The target is a CdiI immunity protein domain-containing protein from Actinokineospora globicatena. The site considered here spans several helices and the loop residues near its C-terminus, and the binder is a helical miniprotein of 75 residues. Nothing here was measured: all structures and binding effects are computational predictions.

Target sequence: MSAADDLDTDLGLVRDFLVEHYRDEPSDDRAATRALDRFNENPPRTARIALAFRRVIDAELPEGDLQRLAFSCTGRDLLTDDDARAYLEHVFEANLFDLAIDDIED

Starting binder sequence: MEFKEEVKELLKKSRKYIKNPDKYPDTADELIEASNELIKELEPIAKRSRKARRIIRALEVLRYMVEGIKEELEQ

Structure prediction before any mutation:
Amino acid sequence: MSAADDLDTDLGLVRDFLVEHYRDEPSDDRAATRALDRFNENPPRTARIALAFRRVIDAELPEGDLQRLAFSCTGRDLLTDDDARAYLEHVFEANLFDLAIDDIED
Amino acid sequence: MEFKEEVKELLKKSRKYIKNPDKYPDTADELIEASNELIKELEPIAKRSRKARRIIRALEVLRYMVEGIKEELEQ
């Protein structure tokens, strides 16, 4: 499997998801809630997006690329690529694991 | 919900596998089978519970992710 071609596709999926749900949203909690409704509509597509997040988070991208992706998609001015990676990890965890666990606890 | 602890344990195990699949190379089939069993158990409850329906969808997403990662590692 070509890592370069797959990574470009994964970046696009991450970008589209962030733009759809996290851009123009004043609160990450509200963005995650809205994304959860879309999350429930199509599990295979949701899994593909989640796998894309995982691969982008783990990828060795050129310096500044993650920072620019987060800013352009969400407006968040994160100081470093490591800060952007942590933010993407939070989005991934919130949408996939934390909301499901919260439903069980309730 | 009667299956609360089983679902929590499965979500936690799936999370560990997804984040570090190389560390847990033999667990993917177990996770897939457990997900299928819990989804089957929860489906009747989901007809009257939005929470159960959301849990089923999360399990389905995690199952597809585990399947995708397993396939990648086997290539």
């Amino acid at each position: 499997m070509s890592a370069a071609d797959d990574l470009d596709t994964d970046l696009g999926l991450v970008r589209d998801f962030l733009v759809e749900h996290y851009r123009d949203e004043p609160s990450d909690d509200r963005a995650a809630t809205r994304a959860l409704d879309r999350f429930n509509e199509n599990p295979p597509r949701t899994a593909r997006i989640a796998l894309a997040f995982r691969r982008v988070i783990d990828a060795e991208l050129p310096e500044g690329d993650l920072q620019r992706l987060a800013f352009s998609c969400t407006g968040r001015d994160l100081l470093t690529d490591d800060d952007a990676r942590a933010y993407l990890e939070h989005v991934f965890e919130a949408n996939l694991f934390d909301l499901a666990i919260d439903d069980i606890e309730d | 919900m009667e299956f609360k602890e089983e679902v929590k344990e499965l979500l936690k195990k799936s999370r560990k596998y997804i984040k570090n699949p190389d560390k847990y190379p033999d667990t993917a089939d177990e996770l897939i089978e457990a997900s299928n069993e819990l989804i089957k158990e929860l489906e009747p409850i989901a007809k009257r519970s939005r929470k159960a329906r959301r849990i089923i969808r999360a399990l389905e997403v995690l199952r597809y992710m585990v399947e995708g990662i397993k396939e990648e590692l086997e290539q």

Each variant is built on, and compared with, the best design so far, called the parent sequence.

## Variant 1: position 65

Met65→Gly removes a side chain from the binder's third helix that rests against target Ala47, Ala50, Leu51, Phe92 and Leu96. The modelled interaction gets much weaker, and the substitution is dropped. No reliable complex is predicted, probably because glycine leaves this hydrophobic patch uncovered and also supports helices poorly.

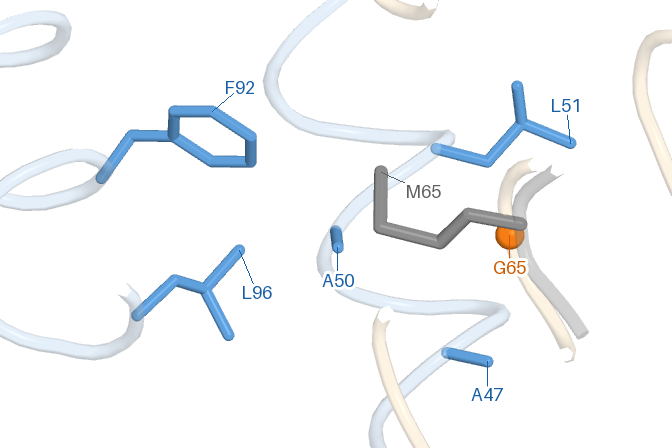
Met65→Gly near target Ala50, Leu51 and Phe92, with the old side chain gray, the new residue orange and target residues blue. Throughout, dashed lines are the polar contacts of just the one model drawn; some don't hold up in repeat predictions, and the text doesn't count them.

## Variant 2: positions 4, 57 and 61

Lys4→Trp, Arg57→Gly and Val61→Glu come together. In the parent, Lys4 touches target Ile104 and Glu105, Arg57 touches target Asn40 and Pro43, and Val61 sits among target Pro43, Thr46, Ala47 and Leu96. The variant ranks far lower and is discarded, with no dependable binding geometry. Burying a carboxylate at position 61 is a plausible cause, though the three effects cannot be separated.

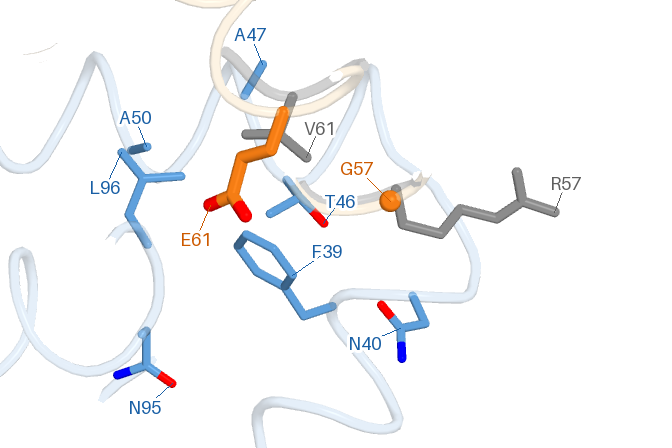
Val61→Glu and Arg57→Gly, with target Asn40, Thr46, Ala47 and Leu96.

## Variant 3: positions 15, 64 and 65

Arg15→Lys alters a first-helix residue that pairs with target Glu93 and leans on Phe97. Tyr64→Asn replaces a ring lying against target Pro43 and Pro44, while Met65→Leu changes the residue over the hydrophobic patch. The modelled interaction weakens sharply, so the parent stays. The binder cannot be placed with confidence, leaving no contacts to show which substitution matters.

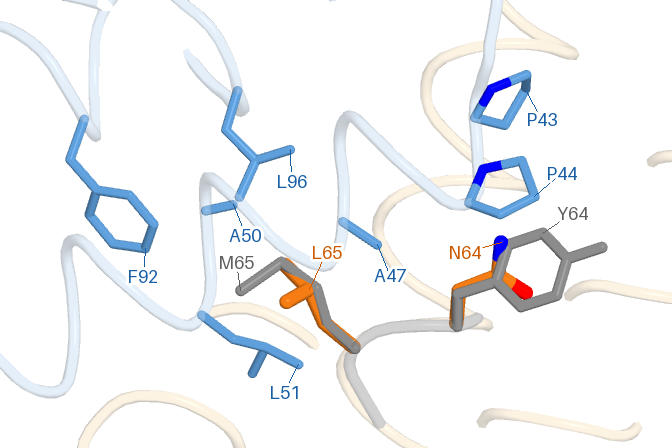
Met65→Leu and Tyr64→Asn, with target Pro43, Pro44, Ala50 and Leu51.

## Variant 4: position 75

Gln75→Met changes the binder's last residue, which has no lasting contact with the target. The ranking is about the same, and the parent is retained. Methionine finds no steady partner either, which likely explains the indifference.

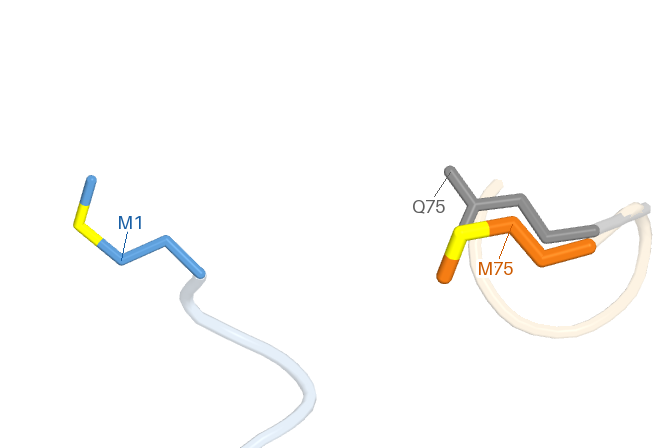
Gln75→Met, with target Met1.

## Variant 5: positions 54, 57 and 64

Arg54→Trp, Arg57→Leu and Tyr64→Arg all lie on the binder's third helix. The old residues respectively form a salt bridge with target Asp103, touch target Asn40 and Pro43, and cover target Pro43 and Pro44. This combination ranks far lower and is set aside. No clear binding mode emerges. Rearranging charge and bulk at three sites may spoil the helix's fit, but no single substitution can be blamed.

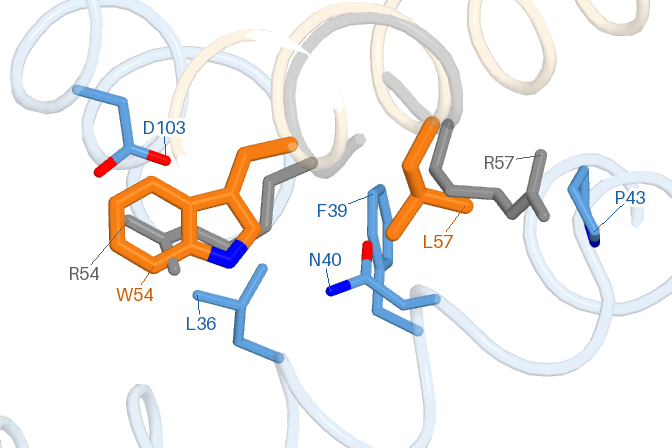
Arg54→Trp and Arg57→Leu, with target Leu36, Asn40, Pro43 and Asp103.

## Variant 6: positions 15, 18 and 21

Arg15→Gln neutralizes the partner of target Glu93. It comes with Ile18→Leu and Pro21→Met, at positions that only graze target Arg54 and, for Ile18, target Phe92 and Phe97. The modelled interaction becomes far weaker, and the parent stands. The lost charge pair could contribute, as could replacing a loop proline, but the predicted complex is too uncertain to tell.

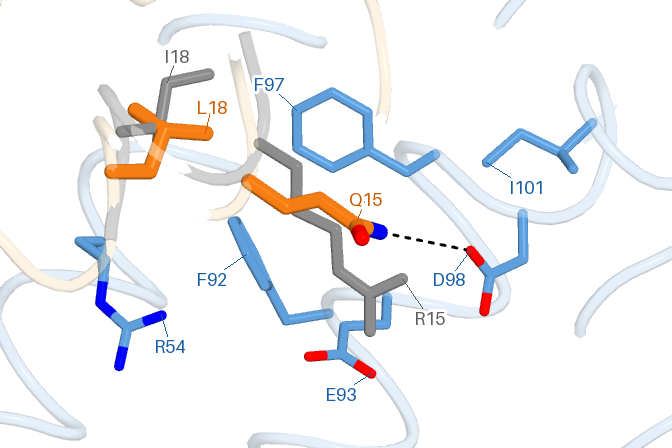
Arg15→Gln and Ile18→Leu, with target Phe92, Glu93 and Phe97.

## Variant 7: position 58

Ala58→His enlarges a third-helix residue that scarcely reaches target Ala100. The variant ranks higher and becomes the parent sequence. Histidine lies against target Leu36 and Leu99, suggesting that its ring fills space a methyl group leaves empty. The gain comes despite the loss of two contacts, the salt bridge from binder Lys8 to target Glu105 and the packing of binder Lys51 against target Asp106.

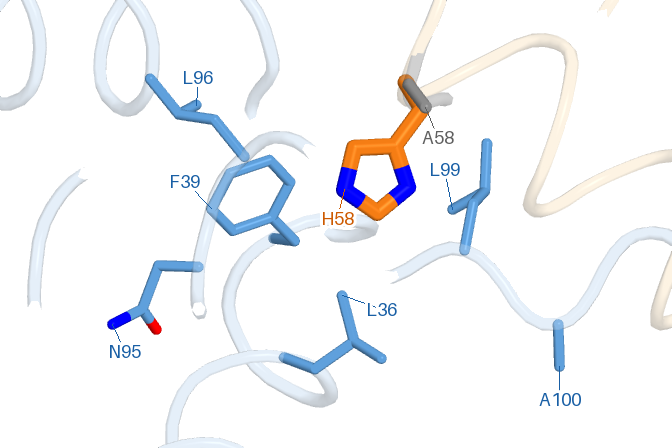
Ala58→His, with target Leu36, Leu96, Leu99 and Ala100.

## Variant 8: positions 11, 51 and 65

The substitutions are Leu11→Ile, Lys51→Thr and Met65→Leu. Beforehand, Leu11 touches target Leu99, Lys51 brushes target Asp103 and Ile104, and Met65 covers the hydrophobic patch. The modelled interaction gets stronger, and all three are carried forward.

Ile11 reaches target Phe97 as well as Leu99. Thr51 rests on target Ile104 and hydrogen-bonds to target Asp106 and the backbone of Glu105. Leu65 keeps only target Ala50 and Leu51. Elsewhere, binder Ser49 bonds to target Asp106 and binder Lys19 pairs with target Glu89, while binder Lys4 and Ile69 lose contact with target Ile104 and Leu51, respectively. A better hold on the target's tail may explain the gain, although the credit belongs to the set.

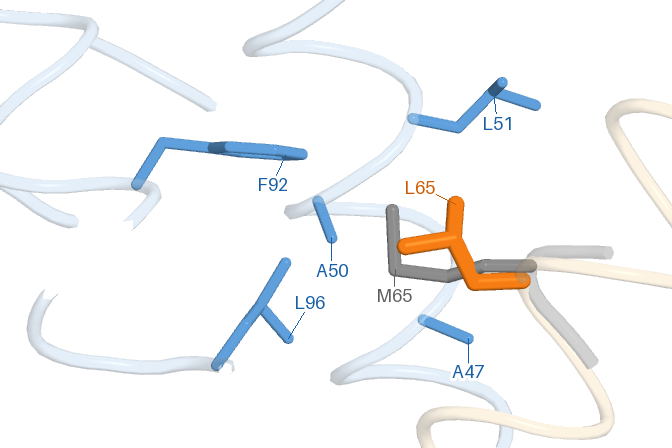
Met65→Leu, with target Ala47, Ala50, Leu51, Phe92 and Leu96.

## Variant 9: position 50

Arg50→Lys exchanges basic residues at a third-helix position with no stable target contact. The ranking hardly moves, so arginine stays. Lysine is likewise unengaged, and shifts elsewhere, including loss of the bond from binder Ser49 to target Asp106, appear to have little net effect.

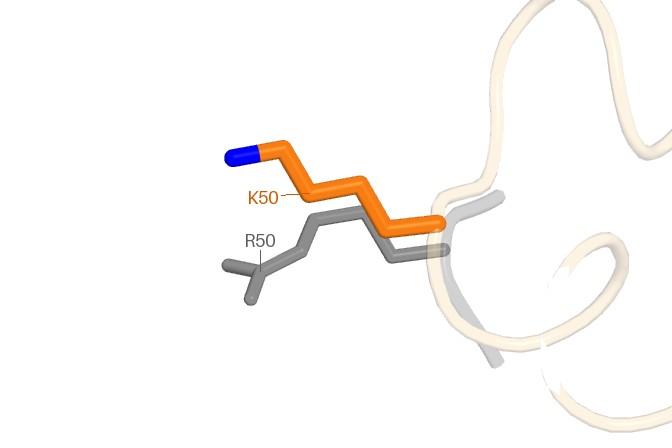
Arg50→Lys, with no target residue near enough to draw.

## Variant 10: position 72

Glu72→Thr replaces an acid near the end of the third helix that forms salt bridges with target Arg54 and Arg55. The modelled interaction gets weaker, and glutamate is kept. Threonine manages a hydrogen bond to target Arg55, but both salt bridges vanish, as does a bond from the backbone of binder Ile18 to target Arg54. A short, neutral side chain probably complements the two arginines less well.

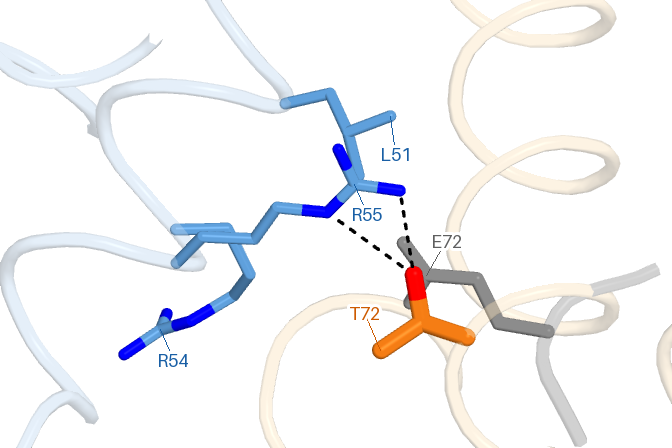
Glu72→Thr, with target Leu51, Arg54 and Arg55.

## Variant 11: position 64

Tyr64→Phe removes the hydroxyl from the ring beside target Pro43 and Pro44. The variant ranks about level with the parent and is not adopted. Phenylalanine keeps both prolines and also touches target Ala47, so the hydroxyl seems dispensable on this nonpolar surface.

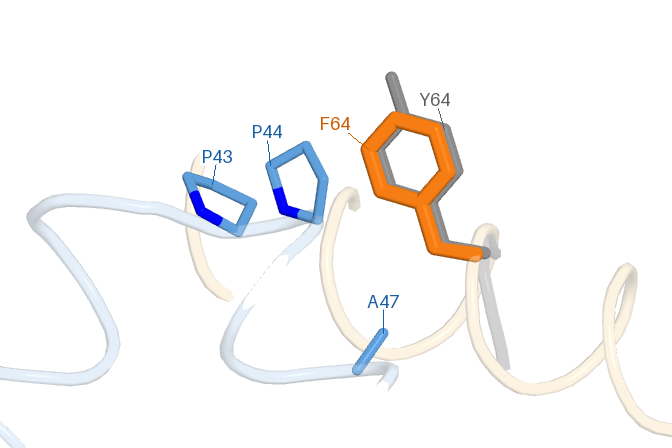
Tyr64→Phe, with target Pro43, Pro44 and Ala47.

## Variant 12: positions 57, 58 and 72

Arg57→Thr, His58→Gln and Glu72→Leu are combined. In the parent, Arg57 touches target Asn40 and Pro43, and Glu72 pairs with target Arg54 and Arg55. His58 now lies against target Leu96 and Leu99 and hydrogen-bonds to the Leu96 backbone. The variant ranks much lower and is rejected.

Thr57 meets target Phe39 and Pro43. Gln58 bonds to the backbone of target Phe97 and touches that residue and Leu99, while Leu72 merely rests against target Arg55. Binder Arg15 trades its salt bridge with target Glu93 for contacts with target Asp98 and the Phe97 backbone, and binder Ile11 leaves Phe97. Losing charge pairs on both helices plausibly adds to the cost of removing the histidine ring.

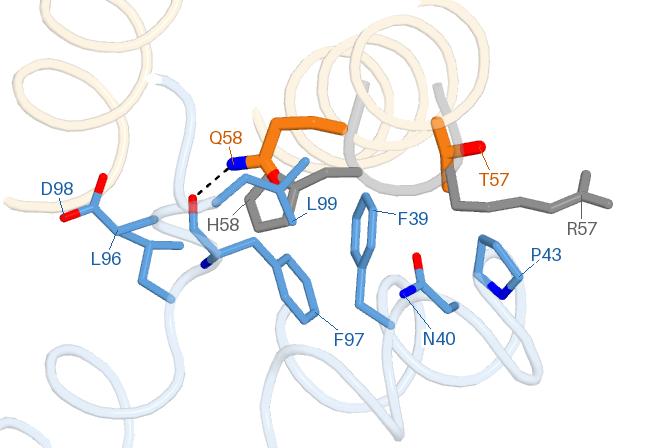
His58→Gln and Arg57→Thr, with target Phe39, Pro43, Leu96, Phe97 and Leu99.

## Variant 13: positions 15, 50 and 64

Arg15→Lys, Arg50→Lys and Tyr64→Leu alter, in turn, the partner of target Glu93 and Phe97, an unengaged residue, and the ring against target Pro43 and Pro44. The modelled interaction is essentially unchanged, and the parent remains. Lys15 preserves both contacts, Lys50 stays free, and Leu64 covers the prolines and target Ala47. Conserving charge at 15 and nonpolar surface at 64 appears sufficient in this background.

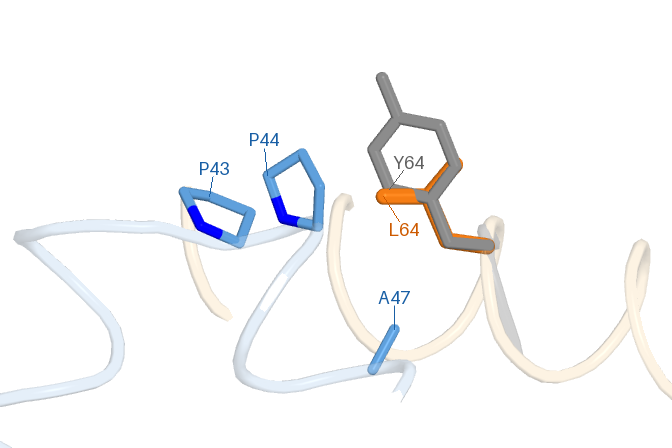
Tyr64→Leu, with target Pro43, Pro44 and Ala47.

## Variant 14: positions 15, 21 and 65

This variant carries Arg15→Leu, Pro21→Trp and Leu65→Ile. The parent's Arg15 engages target Glu93 and Phe97, its Pro21 lightly touches target Arg54, and its Leu65 sits on target Ala50 and Leu51. A far weaker modelled interaction results, and none is kept. No trustworthy arrangement is predicted. The missing positive charge, a bulky loop residue and a β-branched side chain at 65 are all possible causes.

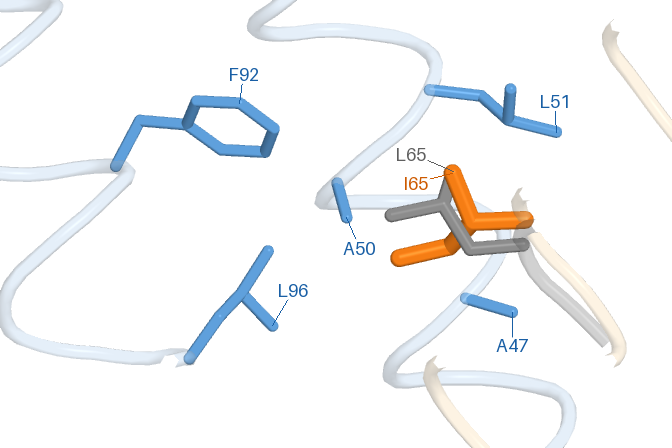
Leu65→Ile, with target Ala50, Leu51, Phe92 and Leu96.

## Variant 15: positions 15, 54 and 68

Arg15→Lys is joined by Arg54→Phe and Gly68→Leu. Binder Arg15 contacts target Glu93 and Phe97, binder Arg54 now pairs with target Asp37, and Gly68 has no steady partner. The variant ranks higher and becomes the parent sequence.

Phe54 gives up the salt bridge and settles among target Leu36, Asn40, Leu99 and Ile104. Leu68 reaches target Ala47 and Leu51, Lys15 keeps arginine's contacts, and binder Pro21 closes against target Arg54. Added hydrophobic burial at 54 and 68 is the likely benefit, though neither substitution is tested alone.

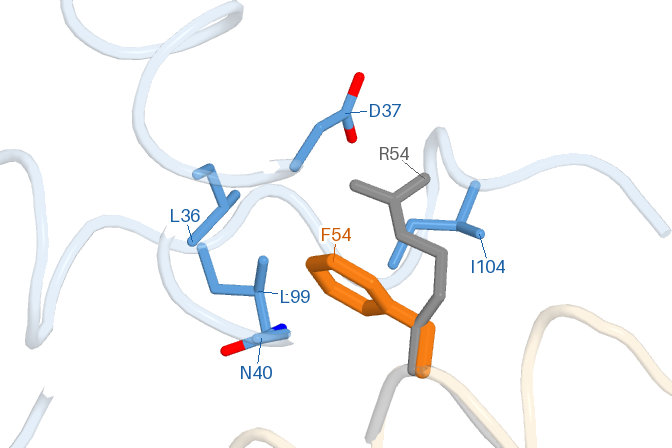
Arg54→Phe, with target Leu36, Asp37, Asn40, Leu99 and Ile104.

## Variant 16: position 18

Ile18→Val shortens a first-helix side chain lying against target Phe92 and Phe97. There is no appreciable change in rank, and isoleucine stays. Valine still reaches both rings, which may be why it is tolerated, although binder Lys19 and Phe54 lose their packing against target Glu93 and Asn40, respectively.

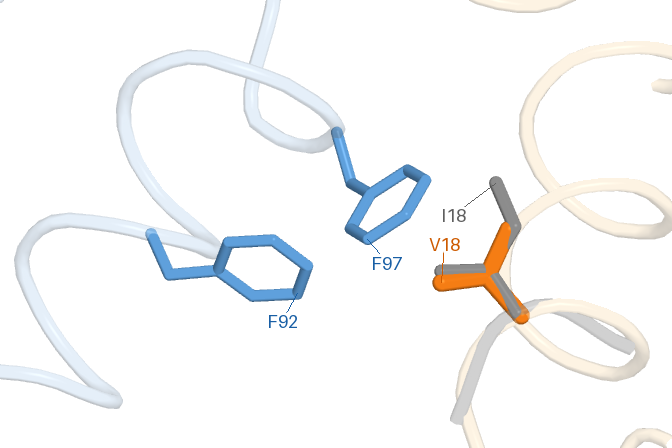
Ile18→Val, with target Phe92 and Phe97.

## Variant 17: positions 25, 50 and 64

Pro25→Ala, Arg50→Lys and Tyr64→Leu replace a loop residue without steady target contact, a residue skimming target Asp106, and the ring on target Pro44. The modelled interaction stays about as strong, and the parent is retained. Ala25 and Lys50 make no lasting contact, while Leu64 touches target Pro43 and Pro44. Binder Thr51 loses its hydrogen bonds to target Asp106 as binder Ile11 gains target Leu99, changes that may be small or offsetting.

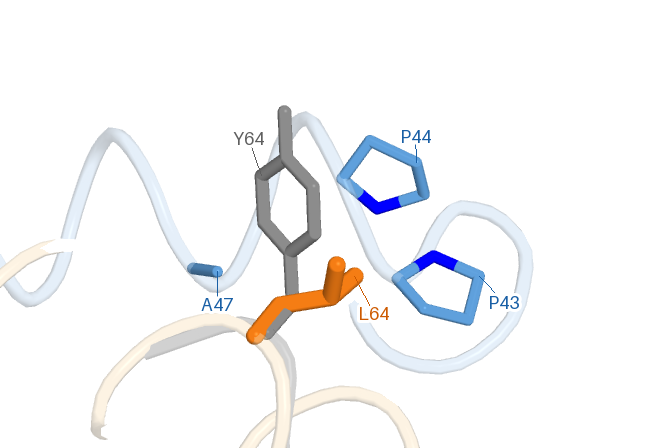
Tyr64→Leu beside target Pro43, Pro44 and Ala47.

## The resulting design

Variant 15 is the best overall, ranking far higher than the start with a confidently predicted interface. It carries Leu11→Ile, Arg15→Lys, Lys51→Thr, Arg54→Phe, Ala58→His, Met65→Leu and Gly68→Leu.

Final binder sequence: MEFKEEVKELIKKSKKYIKNPDKYPDTADELIEASNELIKELEPIAKRSRTARFIIRHLEVLRYLVELIKEELEQ

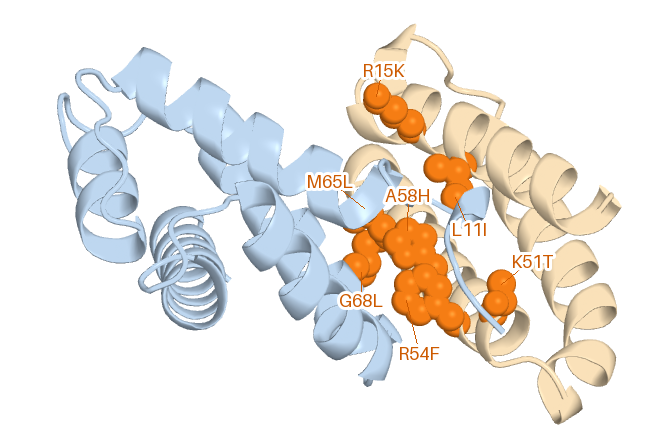
The final complex, with the target pale blue, the binder pale orange and side chains that differ from the start as orange spheres.

## What the target wants

The predictions favor a largely nonpolar face along the binder's third helix, formed by Phe54, Val61, Leu62, Leu65 and Leu68. Within it, histidine at 58 offers both packing and a hydrogen bond to the target backbone, and is the only improvement isolated to one substitution. On the first helix, aliphatic residues at 11 and 18 cover target Phe97 and Phe92.

Around this core, the models favor complementary polar groups: an acid at binder position 72 facing target Arg55, and basic residues at 15 and 19 facing target Glu93 and Glu89. Binder Ser49 and Thr51 offer hydroxyls to the target's acidic tail, although their bonds to Asp106 can be lost with little change in rank. Binder position 64 accepts tyrosine, phenylalanine or leucine, and positions 25, 50 and 75 tolerate the substitutions tried.

The predictions argue most directly against glycine at 65 and against losing the acid at 72. A charge at 61 and a neutral residue at 15 also look risky, but appear only alongside other substitutions. Such evidence needs care, since Lys15 and Leu65 occur together in a variant that ranks far lower than its parent, yet both belong to the highest-ranked design.